# Substitutions in a minibinder against Proteus mirabilis GlpE

The surface that the binder covered on the thiosulfate sulfurtransferase GlpE of Proteus mirabilis was made of several loops and their neighbouring helices. It included a cysteine, two histidines, an adjacent arginine and aspartate, and a mixture of polar, aliphatic and aromatic side chains. All structures and binding effects described here were computed, and only experiments could confirm them.

Target sequence: MDSFQFLSVEQAYQFWVSQSAILVDVRDPQSYRLGHATGAFHLTNDTLNQFLQDADFDVPVMVMCYHGHSSQGAAQYLVNMGFETVYSINGGFEAWLREFPQAITSLQ

Starting sequence of the 92-residue binder: NSPRRPVPGETPEERKRRTLAGFLELLEEAEDEIDGDEVDDLLDELEKADPELEEFLQEQANPFFGLSGVSPEEFAADREKAIAIVRELLAQ

A model of the two together, with the target as the first chain:
């Protein structure tokens, strides 16, 4: 109710394939540019207000960082802003890169 | 040399104390946001050394600063709270 949920990288991938949740990446701009899960919205200080303005708070959100630790704080922040369902992805982009390398967008 | 960098051959207790020192360094250097990637790396190391302490810090120190939904005053308060917690842990 007032807390985010943990999500495995495998389940995050299934939600991503079915487009049943919004994937956001909270890593710094350099990390995001070098490689990110395809279609992930880059959620930063500069994009947060736009993200909140455009949001459907009933659509689940999956939060990705590199290891899956700092995404927990970001996920809780989104819960506190009113999102009904927010996940933190265990293993983060590190696990996504290892398991689903074809689902990554990178520079060149 | 920096407490934010891994040290070969650390014991779990040495790693715990180094990662706490690294987190304190990040907090003390922060102005209006904190480097979330550095926080994530340090928490990953801390979890491997002391997963219960990592969970405690996630709950008590708001480990992801810098999302712009908080005012400068709220950021400063969260930062000071986190610094106090980490200093207390290091004093033990």
């Amino acid at each position: 109710m007032d807390s985010f949920q943990f999500l495995s990288v495998e389940q995050a991938y299934q939600f991503w394939v079915s487009q049943s949740a919004i994937l956001v990446d909270v890593r710094d701009p350099q990390s995001y540019r070098l490689g990110h899960a395809t279609g992930a919205f880059h959620l930063t200080n500069d994009t947060l207000n736009q993200f909140l303005q455009d949001a459907d708070f009933d659509v689940p959100v999956m939060v990705m960082c590199y290891h899956g630790h700092s995404s927990q704080g970001a996920a809780q922040y989104l819960v506190n802003m009113g999102f009904e369902t927010v996940y933190s992805i265990n293993g983060g982009f590190e696990a996504w890169l290892r398991e689903f390398p074809q689902a990554i967008t990178s520079l060149q | 040399n920096s407490p934010r960098r891994p040290v070969p051959g650390e014991t779990p207790e040495e790693r715990k104390r180094r990662t706490l020192a690294g987190f304190l360094e990040l907090l003390e250097e922060a102005e209006d946001e904190i480097d979330g990637d550095e926080v994530d790396d340090l928490l990953d190391e801390l979890e491997k050394a002391d997963p219960e302490l990592e969970e405690f810090l996630q709950e008590q120190a708001n480990p992801f600063f810098g999302l712009s939904g908080v005012s400068p005053e709220e950021f400063a308060a969260d930062r000071e709270k986190a610094i106090a917690i980490v200093r207390e842990l290091l004093a033990q």

In the starting model, binder helix 2 lay against target Arg27, Asp28 and the stretch from Cys65 to Ser70. Helix 3 reached target His69 and Gln72, and the following loop met target Asn45, Ala74 and Tyr77. Each candidate was made from, and compared with, the parent sequence, meaning the best design up to that point. All substitutions were in the binder.

## p.Gly36Asp + p.Ser71Pro

Next to the parent sequence, the p.Gly36Asp + p.Ser71Pro candidate was predicted to bind worse and was dropped. In binder helix 2, Gly36 had made a backbone hydrogen bond to target Ser70, which Asp36 only grazed. Binder loop position 71 had no stable contact as serine or proline. Binder Asp37 and Asp40 also lost their packing against target Arg27 and Cys65, respectively, suggesting that helix 2 sat less well.

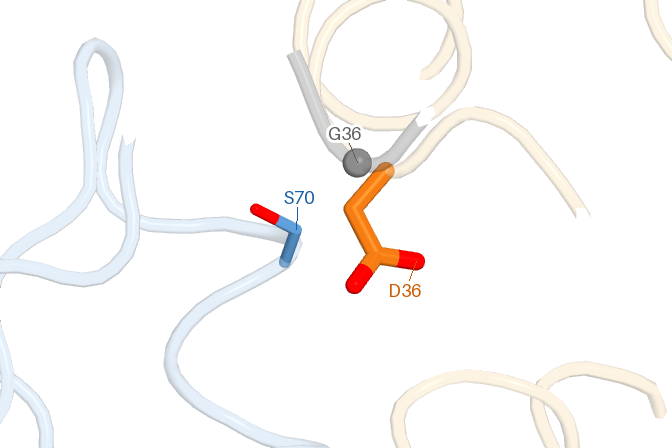
The p.Gly36Asp substitution beside target Ser70, with the old side chain in gray, the new one in orange and the target in blue. The close-ups each come from a single predicted structure, whose polar contacts are dashed; some don't hold up in repeat predictions, and the text doesn't count them.

## p.Gly36His + p.Asp37Trp

Candidate p.Gly36His + p.Asp37Trp showed a large loss in computed affinity and was discarded. In the parent sequence, these helix 2 positions had engaged target Ser70, Arg27 and Asp28. The variant could not be placed reliably on the target, so its contacts were unknown. Two adjacent rings may have been too bulky where the helix approached the target closely.

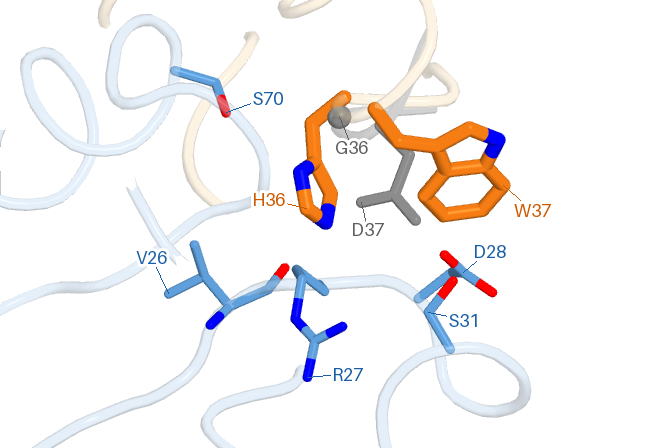
The p.Gly36His + p.Asp37Trp substitutions with target Val26, Arg27, Asp28, Ser31 and Ser70.

## p.Gly36Asp + p.Ala61Leu + p.Gly69Ile + p.Ser71Pro

Introducing p.Gly36Asp + p.Ala61Leu + p.Gly69Ile + p.Ser71Pro gave looser predicted binding, and the parent sequence stayed. In the binder loop, Ile69 traded the glycine's backbone hydrogen bond to target Tyr77 for packing against target Leu43, Thr44, Ala74 and Tyr77. Binder Pro71 also met that tyrosine, while Leu61 had no lasting contact. However, the binder shifted and position 36 lost its bond to target Ser70. The added hydrophobic contact apparently did not compensate.

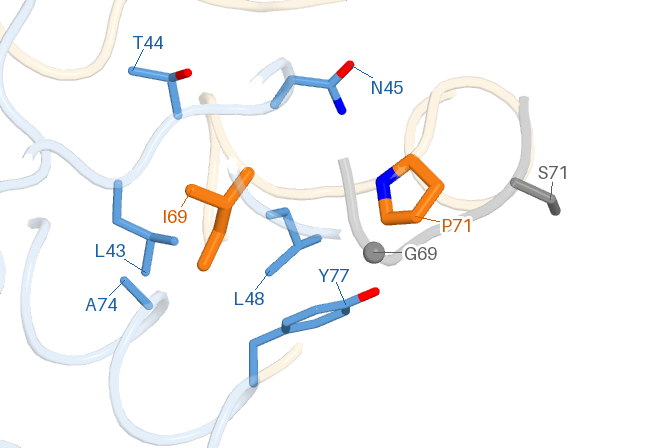
The p.Gly69Ile + p.Ser71Pro substitutions near target Leu43, Thr44, Ala74 and Tyr77, with the old binder laid onto the new pose.

## p.Gly36Asp + p.Gly69Ile

Compared with the parent sequence, p.Gly36Asp + p.Gly69Ile was predicted to bind slightly worse and was not kept. Binder Asp36 hydrogen-bonded to target Ser70, and binder Ile69 again covered target Leu43, Thr44, Ala74 and Tyr77. Meanwhile, binder Leu67 left target Tyr77, and binder Glu33 lost its bond to target Asn45. The isoleucine may therefore have replaced existing packing as much as it added any.

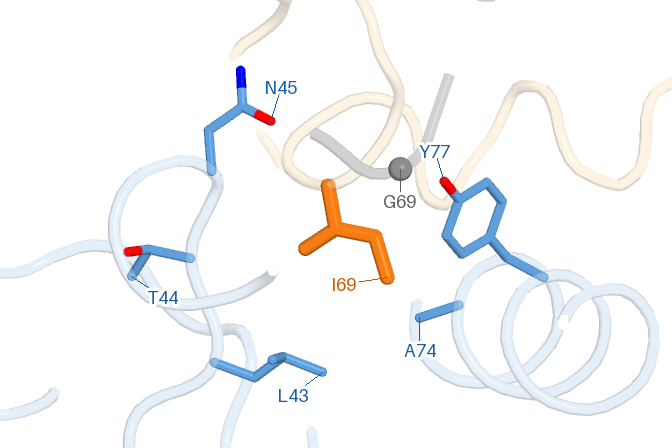
The p.Gly69Ile substitution near target Leu43, Thr44, Ala74 and Tyr77, with the old binder superimposed on the new pose.

## p.Asp37Lys + p.Phe64Asn + p.Gly66Gln + p.Ser68Leu

Candidate p.Asp37Lys + p.Phe64Asn + p.Gly66Gln + p.Ser68Leu showed essentially no change in computed affinity, so the parent sequence remained. In a shifted pose, binder Lys37 lay against target Tyr66, giving up the aspartate's contacts with target Arg27 and Asp28 but also removing a close pair of negative charges. Binder Asn64 gained a bond to the backbone of target His69. Binder positions 66 and 68 exchanged backbone bonds to target Asn45 for packing, including against target Ala74 and Tyr77, respectively. Gains and losses seemed to cancel.

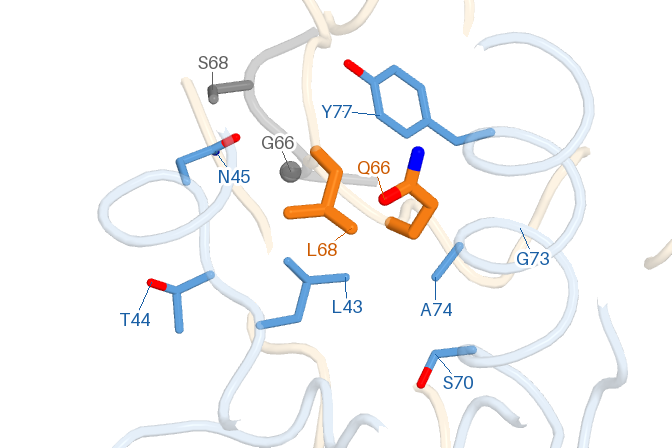
The p.Gly66Gln + p.Ser68Leu substitutions near target Asn45, Gly73, Ala74 and Tyr77, with the old binder laid onto the new pose.

## p.Asp35Lys + p.Glu54Tyr + p.Ser71Pro + p.Asp78Glu

Introducing p.Asp35Lys + p.Glu54Tyr + p.Ser71Pro + p.Asp78Glu gave tighter predicted binding, and this candidate became the parent sequence. In binder helix 3, Tyr54 kept the glutamate's hydrogen bond to target His69, packed against that histidine and also bonded to target Gln72. Tyrosine can offer a histidine both a polar partner and a flat ring. Binder Lys35, in a loop, removed a negative charge near target Asp28, while binder Pro71 and Glu78 had no stable contacts. Ring packing and reduced repulsion were both plausible causes, but neither was isolated.

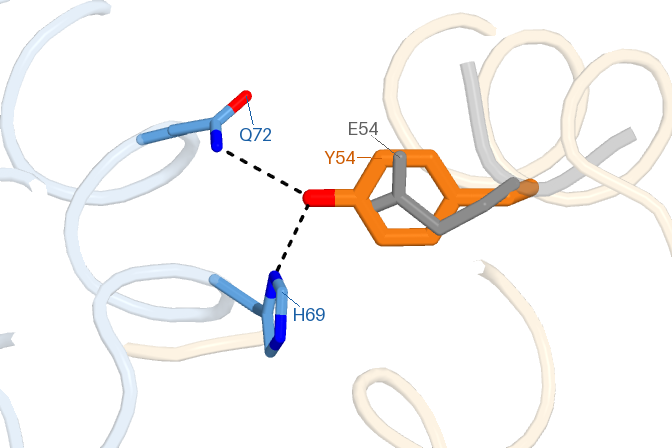
The p.Glu54Tyr substitution with target His69 and Gln72.

## p.Gly36Asp + p.Ala61Leu + p.Gly69Ile

Next to the new parent sequence, p.Gly36Asp + p.Ala61Leu + p.Gly69Ile was predicted to bind better, and all three substitutions were carried forward. Binder Asp36 retained a backbone bond to target Asp28, packed against target Arg27 and bonded to target Ser70. Binder Ile69 gave up a backbone bond to target Asn45 and settled among target Val26, Leu43, Thr44, Leu48, Ala74 and Tyr77, a largely nonpolar patch. Binder Leu61 made no lasting contact.

The same substitutions, together with p.Ser71Pro, had lowered the predicted affinity of the starting design. Their value thus seemed to depend on the background, which now included binder Lys35, Tyr54 and Glu78.

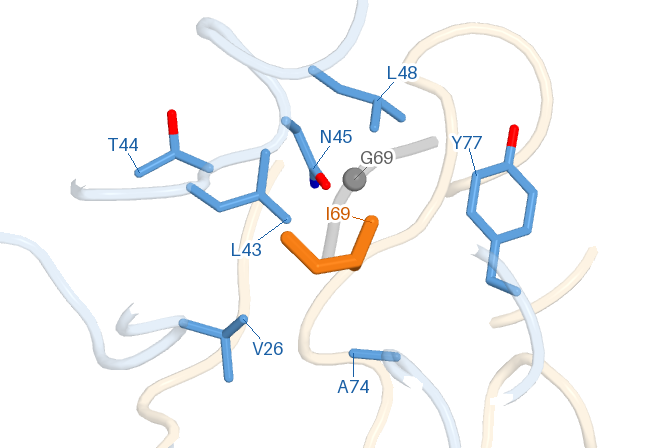
The p.Gly69Ile substitution among target Val26, Leu43, Leu48, Ala74 and Tyr77, with the old binder superimposed on the new pose.

## p.Asn1Gln + p.Val39Ala

Candidate p.Asn1Gln + p.Val39Ala left computed affinity about the same and was not adopted. Neither the binder's first residue nor position 39 in helix 2 touched the target consistently, before or after. The outcome fitted modest changes outside the contact surface.

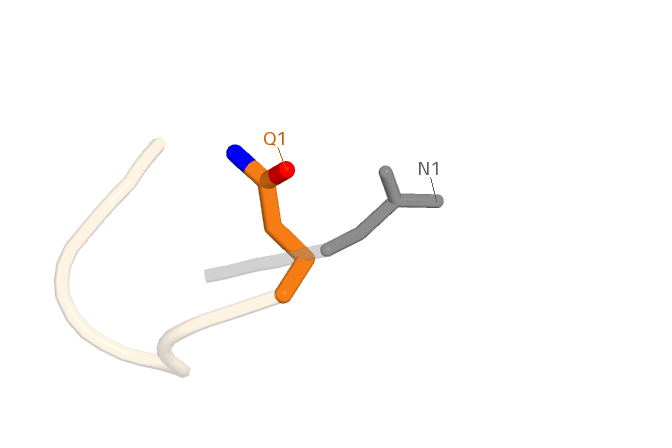
The p.Asn1Gln substitution, with no target residue near enough to be drawn.

## p.Ile69Ser + p.Val70Thr

With p.Ile69Ser + p.Val70Thr introduced, predicted binding held about steady, and the parent sequence was retained. Binder Ser69 only brushed the patch that isoleucine had covered, and binder Thr70 lost the backbone bond to target Asn45. New contacts, from binder Phe65 to target Ser70 and from binder Tyr54 to target Gln72, may have compensated. Despite its extensive packing, the isoleucine appeared dispensable.

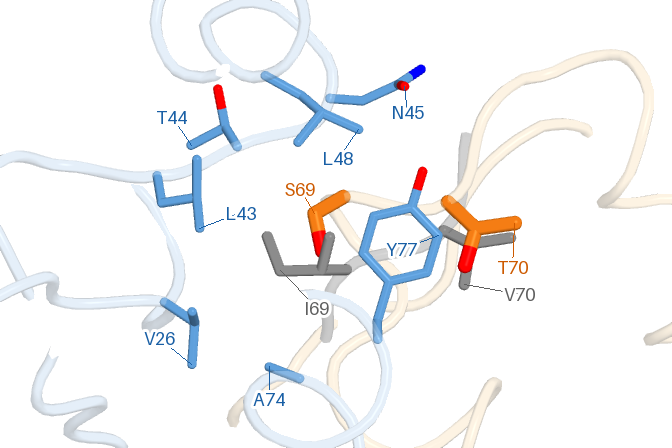
The p.Ile69Ser + p.Val70Thr substitutions with target Leu43, Thr44, Asn45, Leu48 and Tyr77.

## p.Ile69Gly + p.Val70Gln + p.Pro71Ile

Beside the parent sequence, p.Ile69Gly + p.Val70Gln + p.Pro71Ile was predicted to bind about equally well and was not taken further. Binder Gly69 lost the hydrophobic packing, and binder Ile71 lacked the proline's contacts with target Leu48 and Tyr77. Binder Gln70 preserved the backbone bond to target Asn45, a contact that needs no particular side chain. Binder Asn62 gained contacts with target Gln72 and Gly73, again suggesting that this region could settle in more than one way.

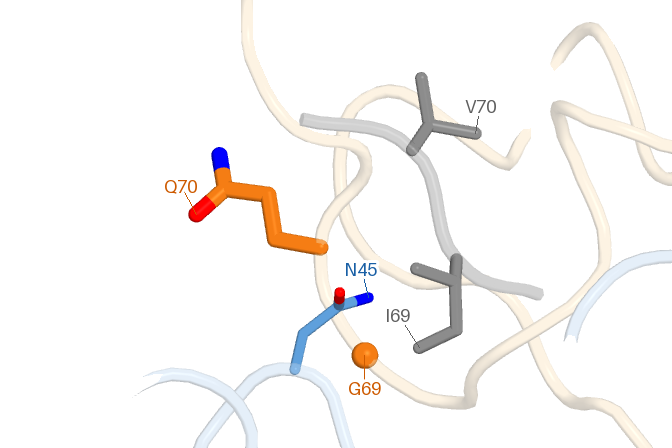
The p.Ile69Gly + p.Val70Gln substitutions near target Asn45, with the old binder laid onto the new pose.

## p.Asp37Asn + p.Tyr54Val + p.Pro63Leu + p.Pro72Lys

Candidate p.Asp37Asn + p.Tyr54Val + p.Pro63Leu + p.Pro72Lys showed a loss in computed affinity and was dropped. Binder Asn37 still bonded to target Asp28 and Ser31 but, being neutral, lost the salt bridge to target Arg27. Binder Val54, short and without a hydroxyl, no longer reached target His69. Binder Leu63 kept target Tyr77 but lost Gln76, and binder Lys72 only grazed target Asn45, where proline had packed. Any of these losses could have contributed.

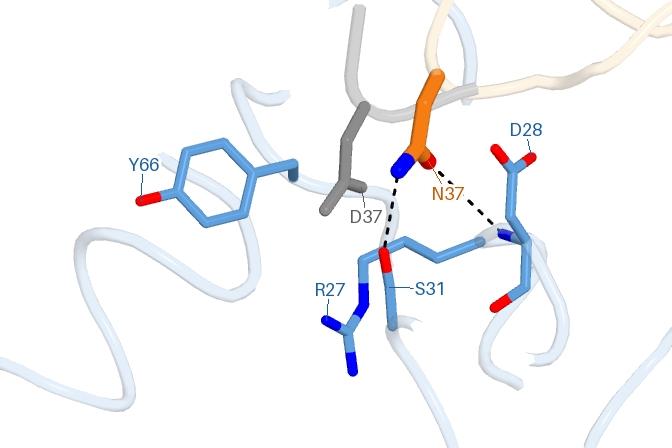
The p.Asp37Asn substitution with target Arg27, Asp28, Ser31 and Tyr66.

## p.Asp44Tyr + p.Tyr54Leu + p.Val70His + p.Pro71Leu

Introducing p.Asp44Tyr + p.Tyr54Leu + p.Val70His + p.Pro71Leu gave looser predicted binding, so the parent sequence stood. In binder helix 2, Tyr44 still lay against target His67 and His69 but lacked the aspartate's hydrogen bond to the latter. Binder Leu54 lost its bond to the same histidine and hardly touched it. Binder His70 kept the backbone bond to target Asn45, while binder Leu71 lost the proline's packing. The likeliest reading was that target His69 favored hydrogen-bonding partners over bulk alone.

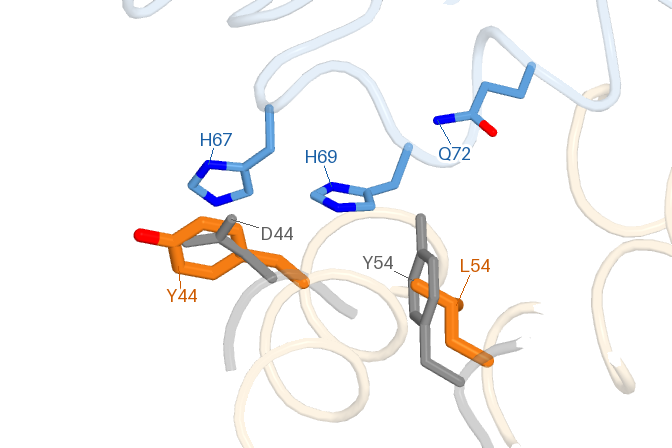
The p.Asp44Tyr + p.Tyr54Leu substitutions with target His67, His69 and Gln72.

## p.Asp40Ala + p.Ser68Asn

Relative to the parent sequence, p.Asp40Ala + p.Ser68Asn was predicted to bind far worse and was discarded. From binder helix 2, Asp40 had packed against target Cys65 and bonded to the backbone of target His67, Gly68 and Ser70. A run of backbone amides can cradle a carboxylate, which alanine lacks. Binder Ala40 made only a backbone bond to target His69 and packed against target Tyr66 and His67. Binder Asn68 also changed partners, from target Val26 and Ser70 to Arg27 and Asn45, so the missing carboxylate was a probable but unproven cause.

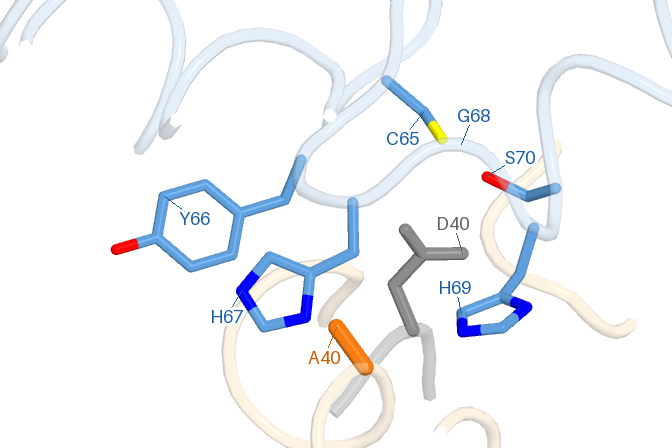
The p.Asp40Ala substitution with the target stretch from Cys65 to Ser70.

## p.Thr11Ser + p.Gln60Glu

Candidate p.Thr11Ser + p.Gln60Glu showed a gain in computed affinity and became the parent sequence. Neither binder position, 11 in a loop or 60 in helix 3, had a stable target contact before or after. Elsewhere, binder Asp32 lost a bond to target Asn45 and binder Pro63 left target Tyr77. The contacts did not explain the gain.

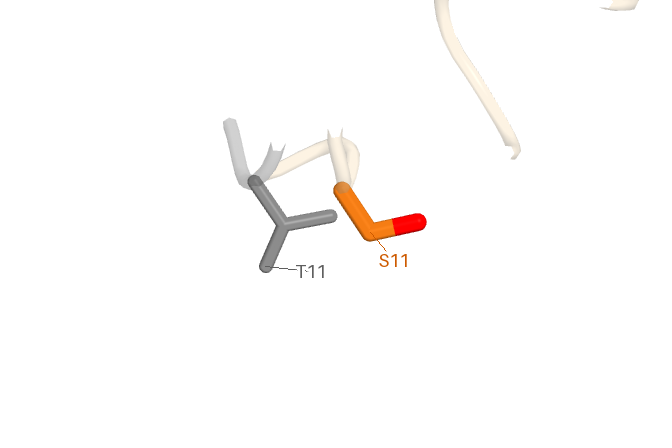
The p.Thr11Ser substitution, with no target residue close enough to be shown.

## p.Asp32Thr + p.Leu43Tyr + p.Gly66Asn + p.Pro71Ala

Introducing p.Asp32Thr + p.Leu43Tyr + p.Gly66Asn + p.Pro71Ala gave much looser predicted binding, and the candidate was dropped. In binder helix 2, Tyr43 kept target His69 but lost Ser70. Binder Ala71 lost target Leu48, and binder Thr32 lost a faint contact with target Asn45. Binder Asn66 gained contacts with target Gly73 and Ala74, yet binder Asp36 and Asp37 both lost backbone bonds to target Asp28. Helix 2 may have been unsettled, though no single substitution could be blamed.

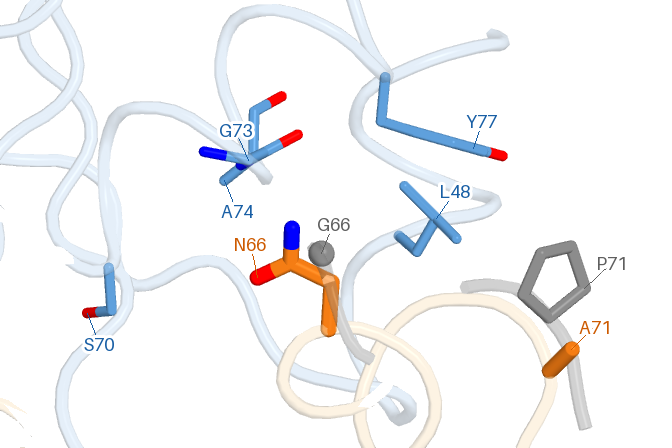
The p.Gly66Asn + p.Pro71Ala substitutions with target Leu48, Ser70, Gly73, Ala74 and Tyr77.

## p.Asp40Glu + p.Glu47His + p.Pro63Lys + p.Phe64Ile

Next to the parent sequence, p.Asp40Glu + p.Glu47His + p.Pro63Lys + p.Phe64Ile was predicted to bind far worse and was not kept. Binder Glu40 still bonded extensively to the target backbone from His67 to Ser70, and the other three positions had little or no contact before or after. These local contacts did not account for the loss. The longer acid may have displaced helix 2, since binder Asp37 lost bonds to target Asp28, but the accompanying substitutions could also have altered the binder's shape.

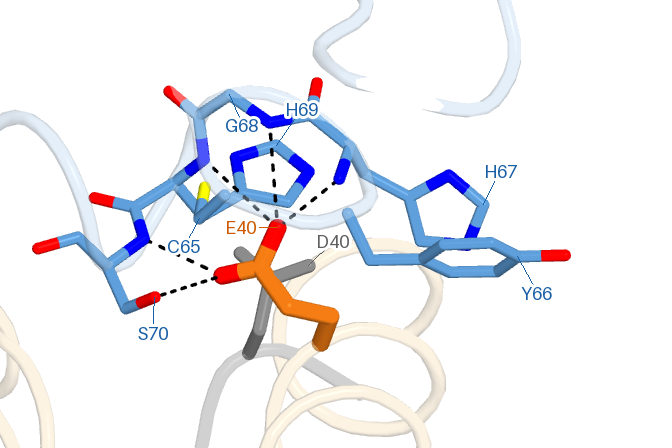
The p.Asp40Glu substitution with target residues Cys65 through Ser70.

## p.Asp37Asn + p.Glu47His + p.Tyr54Val + p.Ile69Val

Candidate p.Asp37Asn + p.Glu47His + p.Tyr54Val + p.Ile69Val showed a large loss in computed affinity and was discarded. Binder Val54 again lost target His69, although binder His47 now packed against it. Binder Asn37 kept its bonds to target Asp28 and Ser31, while the smaller binder Val69 reached only target Leu43, Ala74 and Tyr77. Because serine and glycine had been tolerated at binder position 69, the missing tyrosine was a stronger suspect than the trimmed isoleucine.

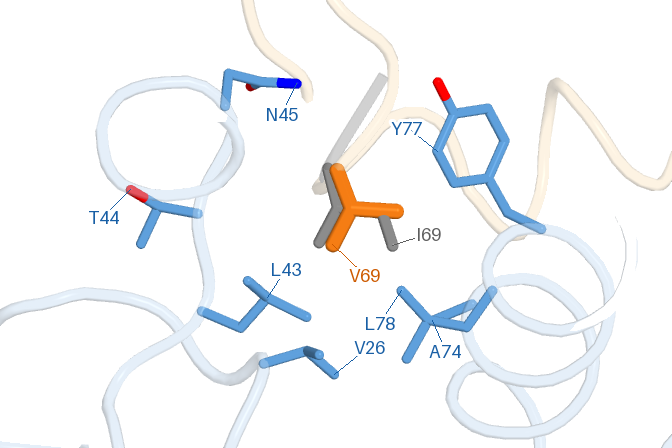
The p.Ile69Val substitution with target Val26, Leu43, Thr44, Ala74, Tyr77 and Leu78.

## The resulting design

The best design overall combined p.Thr11Ser + p.Asp35Lys + p.Gly36Asp + p.Glu54Tyr + p.Gln60Glu + p.Ala61Leu + p.Gly69Ile + p.Ser71Pro + p.Asp78Glu. It was predicted to bind far better than the starting design, and its interface was modelled with confidence.

Final sequence: NSPRRPVPGESPEERKRRTLAGFLELLEEAEDEIKDDEVDDLLDELEKADPELYEFLQEELNPFFGLSIVPPEEFAAEREKAIAIVRELLAQ

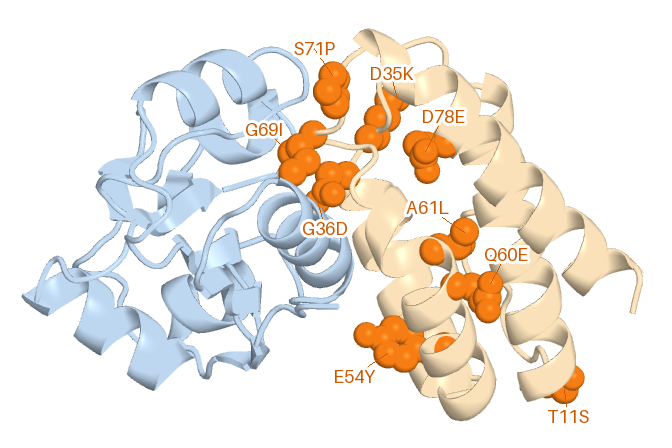
The final complex, with the target in pale blue, the binder in pale orange and side chains that differed from the start as orange spheres.

## What the predictions favored against GlpE

The predictions favored a short acid at binder position 40, held against the target backbone between His67 and Ser70. They also favored hydrogen-bonding partners for target His67 and His69, supplied by binder Asp41, Asp44 and Gln58 and by the aromatic Tyr54, with binder Leu43 packed alongside. Every candidate that replaced binder Asp40 or Tyr54 fared worse, although each carried other substitutions.

Near target Asp28, the favored design had small polar residues at binder positions 36 and 37 and lysine in place of an acid at 35. The binder loop from 67 to 71 held target Asn45 through its backbone and covered the nonpolar patch around target Tyr77. Isoleucine suited binder position 69 in the improved background, but was not essential.

The changes to avoid, as far as combined substitutions could show, were paired bulky rings at binder positions 36 and 37, removal or lengthening of the acid at 40, aliphatic residues at 54 and, less certainly, tyrosine at 43 or 44.